Client: Which part of the target's surface does the binder cover? I am working with a Vibrio UPF0033 domain-containing protein and an 86-residue minibinder.

Target: MEPILVDLRQQRCPIALLLAKRATAALLPNQSLTILIADPASLHDIEQYMAQLPVHCQRTPHREYDSLMVSQESCSNV

Starting binder: SEIEEFERIAESFKREYRRYVKENGGSDRETAVEFAKRFVEAVKRINASEELAEFLKEVVETFELVEDPQEKFDLFIDDVIDLVMQ

Here is the predicted structure of the unmutated complex.
Amino acid sequence: MEPILVDLRQQRCPIALLLAKRATAALLPNQSLTILIADPASLHDIEQYMAQLPVHCQRTPHREYDSLMVSQESCSNV
Amino acid sequence: SEIEEFERIAESFKREYRRYVKENGGSDRETAVEFAKRFVEAVKRINASEELAEFLKEVVETFELVEDPQEKFDLFIDDVIDLVMQ
């Protein structure tokens, strides 16, 4: 399935975190999520939240924003 | 209208919070969260939609998690109003 993009560059906390939470909760096992975040405080809050979840999270810095790629950690099948 | 009532309570709560900060020489996380809870309860009284109530519950829970919410109360108000008016 194709990646999901959530652009939060015009958002700040708490709404940026809320929208990131909702997108992550809707993420399917075969999907990835890319979140664009310009506000440093929002990035901190989102990363802190993601660290509590069973997700893989990779940050890629850009000139004016950060890109955060989120995917579910695989669970072993029987 | 509902929009005008949302805007009126938003300005009222911003004014109340500003007064609190002036009178107490600042604010803290617990106070900011308490003001946020009071604000969303006021919004729910204007519109009793179950969908809105669930949204506002999530917004308050998220506000409790942000760093230094006492510095972000006005922004919280503005963001909530912008979203409910969409």

Consultant: The site spans two helical stretches of the target and a loop bearing Arg12, Cys13 and Pro14. Hydrophobic residues such as Ile15, Leu17 and Leu18 lie alongside polar ones, including Lys21, Arg22, His44 and Asp45. All structures and binding effects here are computed estimates, untested by experiment.

Client: How does F63H/L75V change binding?

Consultant: It is predicted to erode binding. Both replacements reduce hydrophobic character, in the binder's third and fourth helices respectively. Neither design settles into a reliable pose, so no contact explains the drop. The starting design remains the current lead.

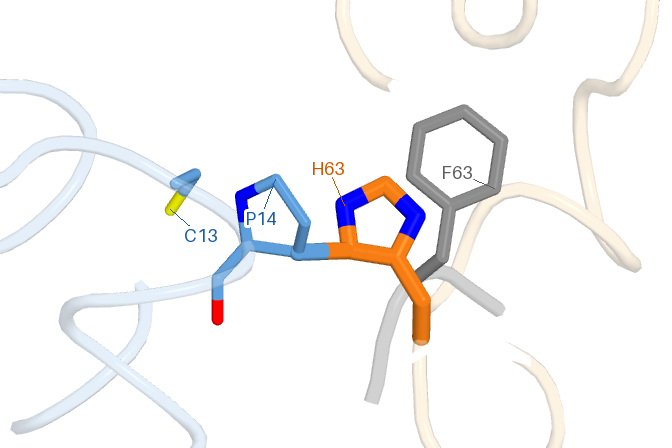
F63H near target Cys13 and Pro14, with the old side chain gray, the new one orange and target residues blue. Here and below, any dashes link polar atoms that lie close in one sampled model; the discussion ignores those that don't recur across predictions.

Client: With L65F/L75S, does the binder become less sticky?

Consultant: No, it is predicted to become stickier. A credible pose emerges, with the binder's Phe65 against target Leu17, Gln48, Tyr49 and Gln52, and its Ser75 against Arg12. A broad ring may suit that partly hydrophobic patch, and serine the polar loop, but their contributions cannot be separated. This becomes the current lead.

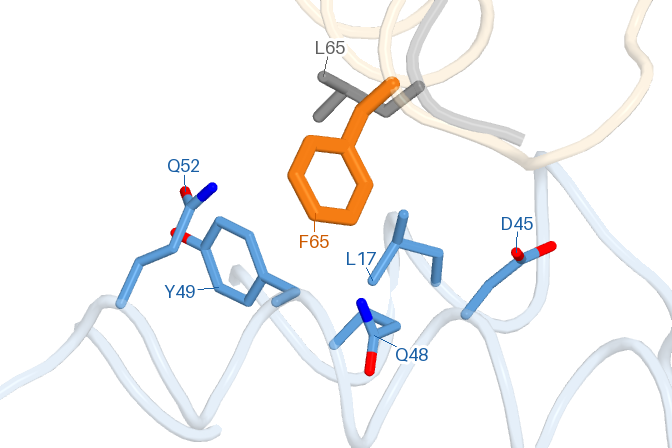
L65F with target Leu17, Asp45, Gln48, Tyr49 and Gln52.

Client: What's the binding outcome of E58R/K72P?

Consultant: A large predicted reduction. In the current lead, binder Glu58 rests on target Leu18 and forms a salt bridge with Arg22, while binder Lys72 pairs with target Asp45. The variant has no dependable pose. Arginine probably repels Arg22, and proline removes a charge and may distort the fourth helix. Neither is kept.

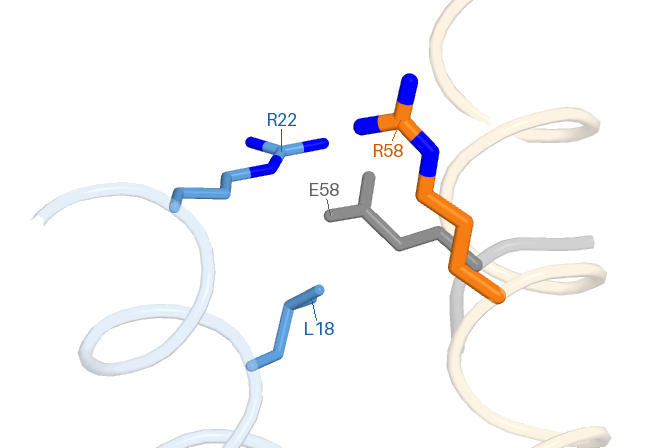
E58R laid onto the earlier design's pose, with target Leu18 and Arg22.

Client: By your best estimate, does F65L/V84A strengthen, weaken or preserve binding?

Consultant: Preserves it, by this estimate. Binder Leu65 retains only target Tyr49 from the ring's former partners, and position 84 makes no lasting contact either way. The ring's wider reach therefore seems dispensable. The current lead stays.

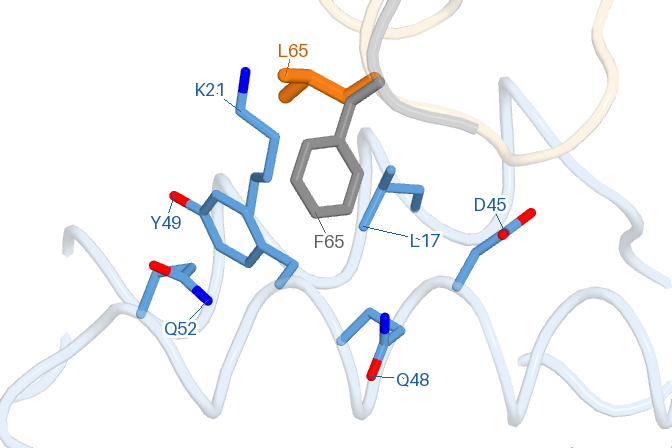
F65L with target Leu17, Lys21, Gln48 and Tyr49 among the residues drawn.

Client: Would E16D/K44L bind less well than the current lead?

Consultant: No, it is expected to bind better. These positions, in the binder's first two helices, stay clear of the target before and after. Elsewhere, binder Phe55 gains target Leu19 and Val59 gains Pro14 and Ile15, while Phe65 leaves Leu17, Gln48 and Tyr49. Any benefit appears indirect, perhaps through how the helices sit. Both replacements carry forward.

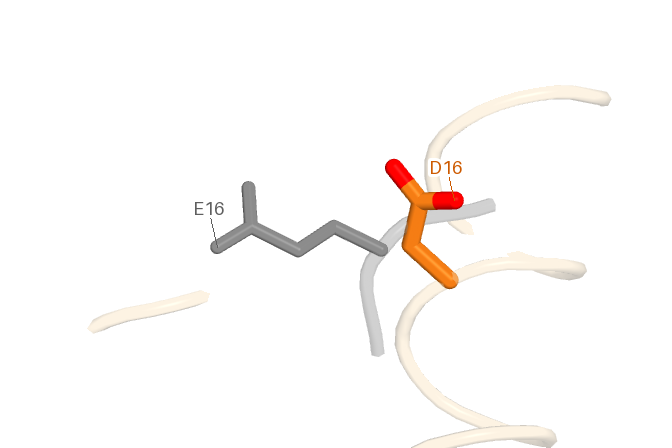
E16D, with no target residue close enough to draw.

Client: Does E67S/I77V do anything to binding at all?

Consultant: Yes, the prediction is that it strengthens it. Glu67, in the binder's loop, hydrogen-bonds to target His44 but puts a negative charge beside Asp45. Ser67 gives up His44, keeps the backbone hydrogen bond to Asp45 and adds a side-chain one. Trading repulsion for a hydrogen bond is a plausible explanation, though I77V, away from the interface, could contribute. This is the new current lead.

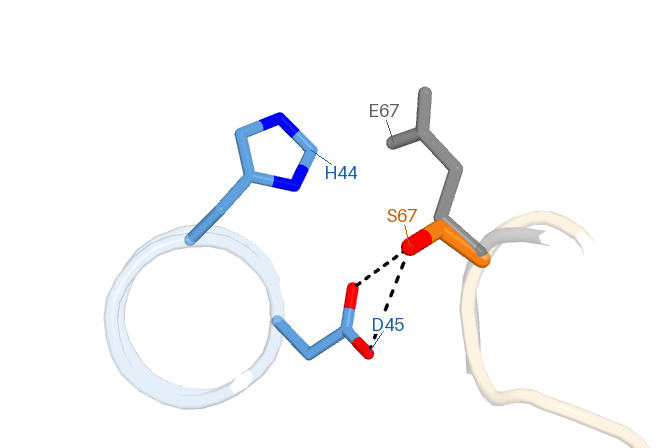
E67S with target His44 and Asp45.

Client: What does F55L/F76N do to binding?

Consultant: It erodes predicted binding severely. Binder Phe55 covers target Leu18, Leu19 and Arg22, whereas leucine reaches only Leu18. Binder Asn76 still meets target Pro14, but a small polar amide is probably a poor substitute for a ring against proline. Binder Val59 also loses Pro14 and Ile15. The pair is dropped.

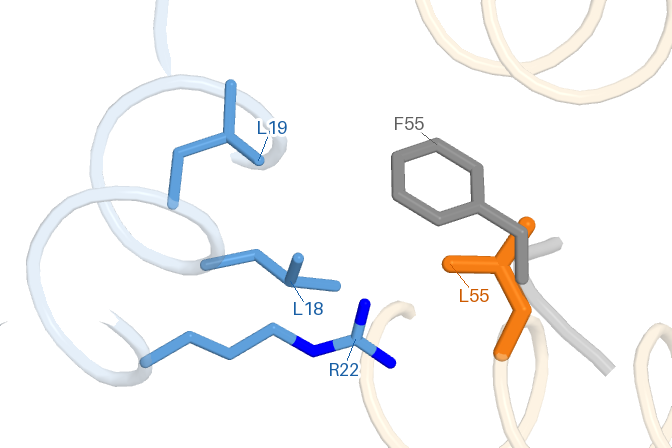
F55L with target Leu18, Leu19 and Arg22.

Client: Is the F55M/F76L variant less sticky?

Consultant: Yes, much less sticky in the model. Binder Met55 only grazes target Arg22, and Leu76 stays on Pro14. Both side chains are hydrophobic, which suggests that oiliness alone cannot replace the two rings, though it does not tell us which matters more. The current lead holds.

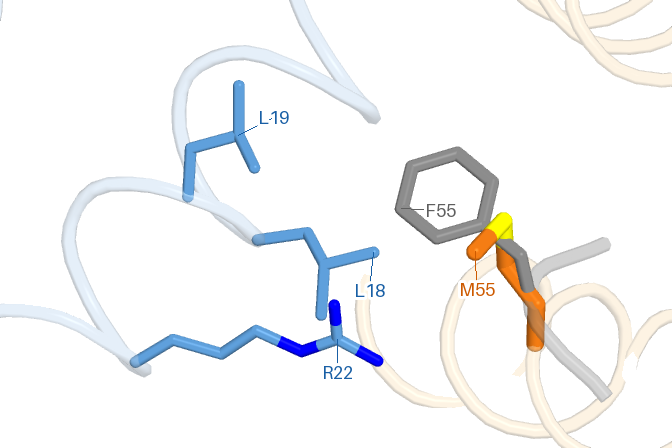
F55M with target Leu18, Leu19 and Arg22.

Client: What comes of F55Y/V59A?

Consultant: A reduction in predicted binding. Binder Tyr55 keeps target Leu18 and Arg22 but loses Leu19. Ala59 merely brushes the target's hydrophobic patch, where valine sits against Pro14 and Ile15. A new salt bridge from binder Glu61 to target Lys21 apparently cannot make up for the thinner packing. Neither replacement stays.

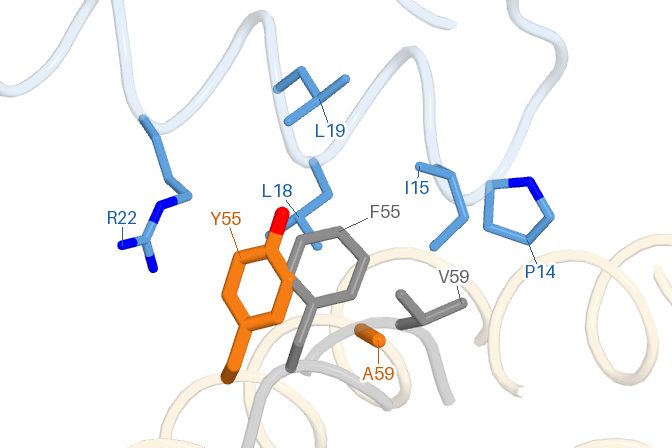
F55Y and V59A with target Pro14, Ile15, Leu18, Leu19 and Arg22.

Client: Would you estimate that F55Y/L83Q strengthens, weakens or preserves binding?

Consultant: Weakens, by this estimate. Binder Tyr55 now reaches only target Leu18, and polar Gln83 gives up leucine's light touch on Ile15. Binder Val59 also slips off Pro14. Poorer coverage of the hydrophobic patch may be responsible, so the current lead is unchanged.

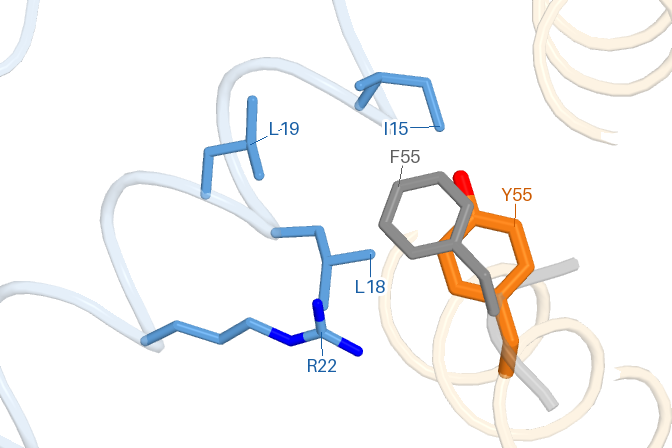
F55Y with target Ile15, Leu18, Leu19 and Arg22.

Client: Would S67E/D79S bind less well than the current lead?

Consultant: Yes, far less well, according to the prediction. Binder Glu67 regains target His44 but again places like charges together at Asp45. In the binder's fourth helix, Ser79 exchanges aspartate's salt bridge with target Arg12 for contact with Ile15. The result fits the earlier preference for serine at 67, but either replacement could be costly. We keep the current lead.

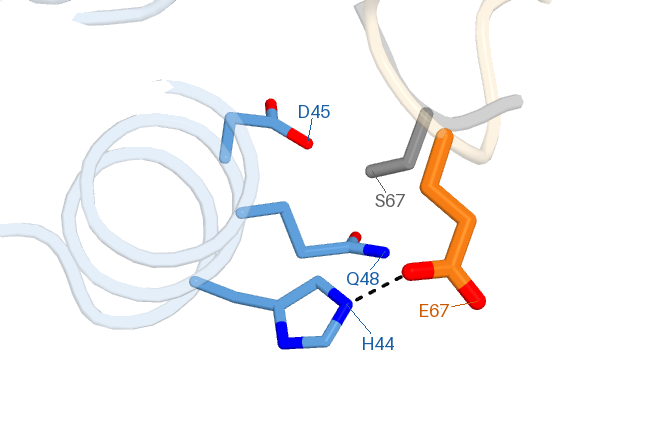
S67E with target His44, Asp45 and Gln48.

Client: Does S75H/F76Y affect binding at all?

Consultant: Yes, it weakens modelled binding. Binder His75 presses on target Arg12 more than serine does, and Tyr76 keeps Pro14, while Val59 loses Pro14 and Ile15. Extra bulk beside the target's loop may shift the binder, although these contacts leave the cause uncertain. The variant is set aside.

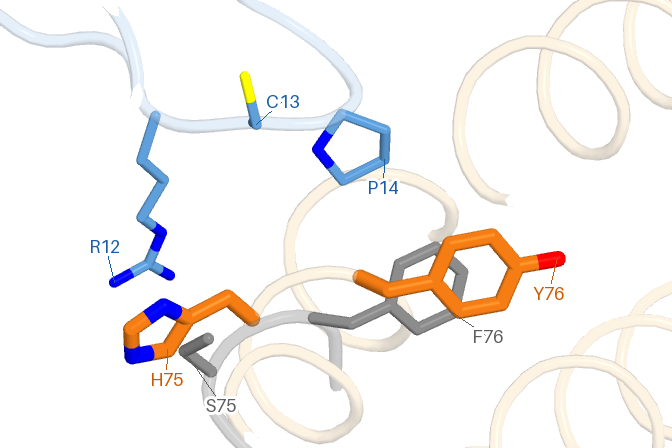
F76Y and S75H with target Arg12, Cys13 and Pro14.

Client: Briefly, how does S67L/D79E change binding?

Consultant: It is expected to erode binding sharply. Binder Leu67 leans on target His44 and Gln48 and keeps its backbone bond to Asp45, but has no hydroxyl to offer. Binder Glu79 preserves the Arg12 salt bridge and reaches Ile15. Meanwhile, binder Val59, Thr62 and Val66 all leave Pro14, suggesting that the longer side chains alter the fit. Neither carries forward.

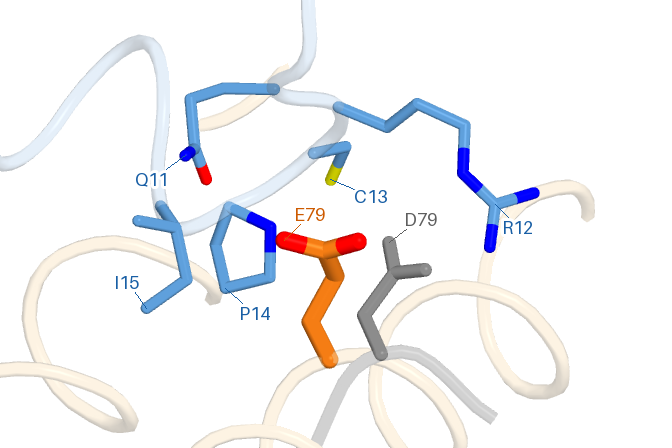
D79E with target Gln11, Arg12, Cys13, Pro14 and Ile15.

Client: Does F63M/K72A make the binder less sticky?

Consultant: No, about equally sticky in the prediction. Binder Met63 takes over the ring's contact with target Pro14. Lys72 by now only skims target Ala41 and Asp45, and alanine just skims Cys13 and Pro14. Neither the ring nor the charge looks essential here. The current lead stands.

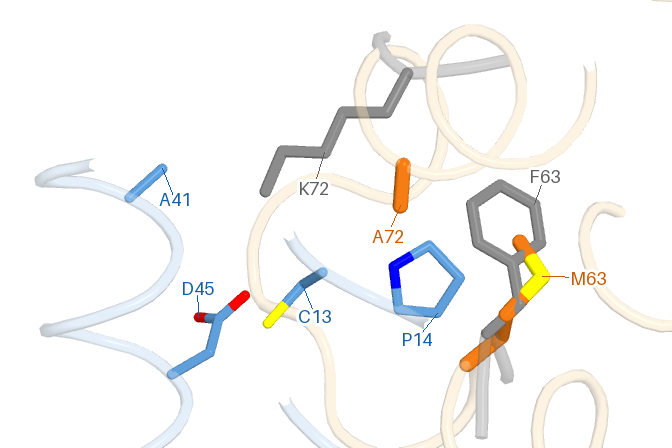
K72A and F63M with target Cys13, Pro14, Ala41 and Asp45.

Client: What's the outcome of F63L/K72Y?

Consultant: No meaningful shift in predicted binding. Binder Leu63 also holds target Pro14. Tyr72 nestles against target Cys13 and Ala41, with hydrogen bonds to Asp45 and the backbone of Ala41 and Ser42. These additions bring no net gain, for reasons the contacts do not reveal. The current lead is retained.

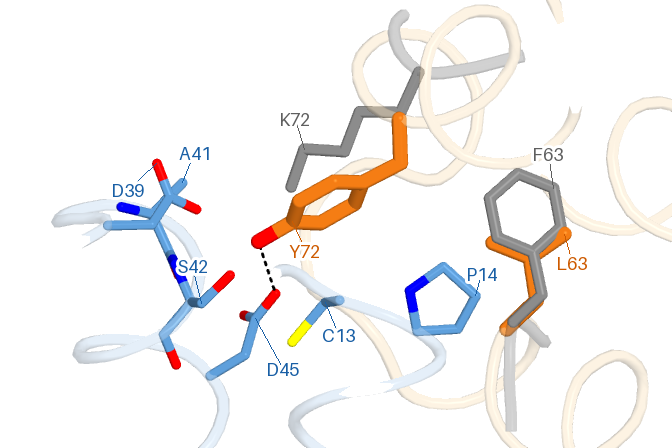
K72Y and F63L with target Cys13, Pro14, Asp39, Ala41, Ser42 and Asp45.

Client: What is your best estimate for F55L/Q70E/D79S/M85V?

Consultant: It weakens binding, by this estimate. Binder Leu55 loses target Leu18 and Leu19 and hardly meets Arg22. Ser79 gives up the Arg12 salt bridge, instead hydrogen-bonding to the Cys13 backbone and touching Ile15. Binder positions 70 and 85 have no persistent target contacts. With four replacements, the cause is unresolved, and none is adopted.

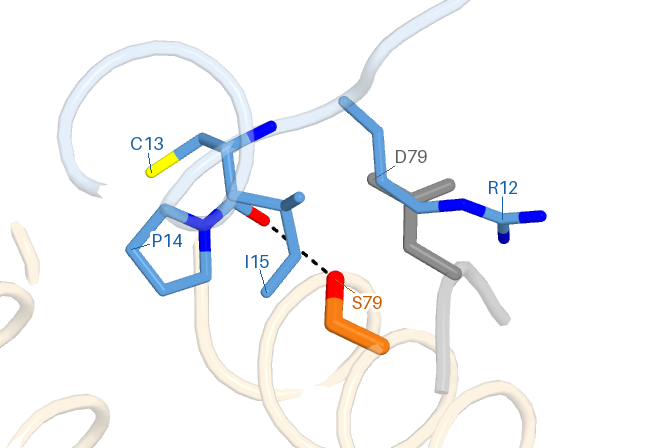
D79S with target Arg12, Cys13, Pro14 and Ile15.

Client: Would E4R/F55L/F65L/D79S bind less well than the current lead?

Consultant: No, it is predicted to bind better. Binder Leu55 and Ser79 make the same contacts as in the preceding variant, and position 4 remains off the interface. However, binder Leu65 lies against target Lys21, where Phe65 has no stable partner. Binder Ser75 also bonds to the Cys13 backbone, and Lys72 settles against that residue.

Two small hydroxyls gripping the loop's backbone may offset the lost packing and salt bridge. No single replacement earns the credit, but Phe55 and Asp79 are evidently replaceable in the right setting. All four enter the current lead.

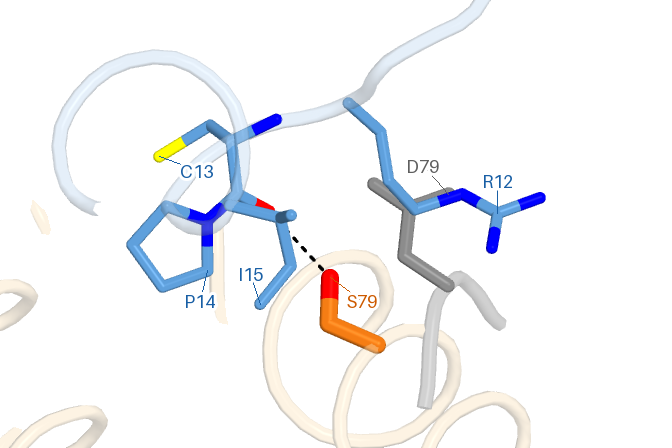
D79S with target Arg12, Cys13, Pro14 and Ile15.

Client: Does V33I/E50P do anything to binding?

Consultant: Yes, it strengthens computed binding. Neither position, in the binder's second and third helices, engages the target before or after. Binder Ser67 gains a hydrogen bond to target His44, while Val66 and Lys72 lose their contacts with Asp45. The effect seems indirect, and these shifts do not clearly explain it. Both replacements are kept.

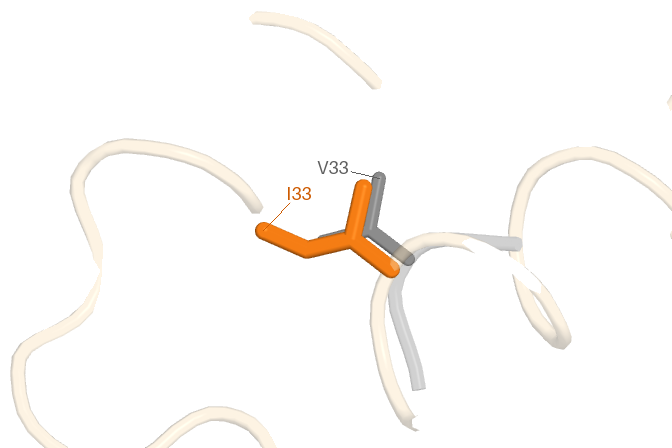
V33I, with no target residue close enough to draw.

Client: Which design is best overall?

Consultant: That last variant, which has a confidently modelled interface and is predicted to bind far better than the start.

Final binder: SEIREFERIAESFKRDYRRYVKENGGSDRETAIEFAKRFVEAVLRINASPELAELLKEVVETFELVSDPQEKFDSFVDSVIDLVMQ

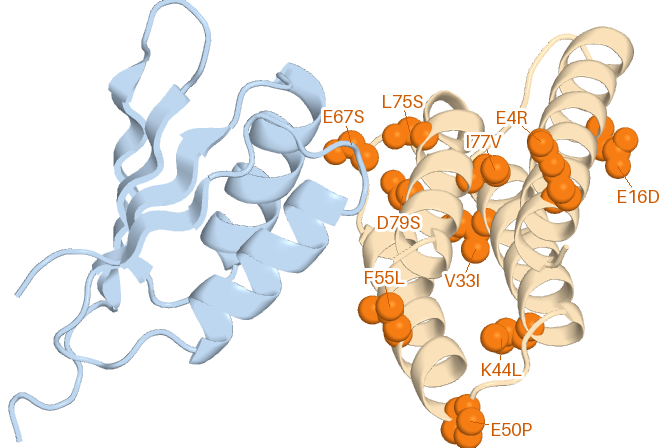
The final complex, with the target pale blue, the binder pale orange and side chains that differ from the start as orange spheres.

Client: So what does this target want from a binder?

Consultant: The predictions favor a hydrophobic center bordered by well-matched polar groups. Binder Val59, Thr62 and Leu83 cover the target's Ile15, Leu17 and Leu18, while Phe63 and Phe76 meet Pro14 and Leu65 meets Lys21. Position 63 tolerates methionine or leucine, whereas every variant replacing Phe76 fares worse, always with a second replacement alongside.

At the edges, they favor binder acids facing the target's arginines: Glu58 pairs with Arg22, and Asp82 with Arg12, which Asp78 also touches. Small hydroxyls suit the tight polar spots, with Ser67 bonding to target His44 and Asp45, and Ser75 and Ser79 to the Cys13 backbone. Binder Val66 and Lys72 also rest on Cys13, though position 72 accepts alanine or tyrosine.

The paired results caution against a positive charge at binder position 58, proline at 72, glutamate or leucine at 67, and thinner hydrophobic packing at 59 or 83. Leucine at 55 and serine at 79 are favored only in combination with other replacements, so judge them by the whole interface.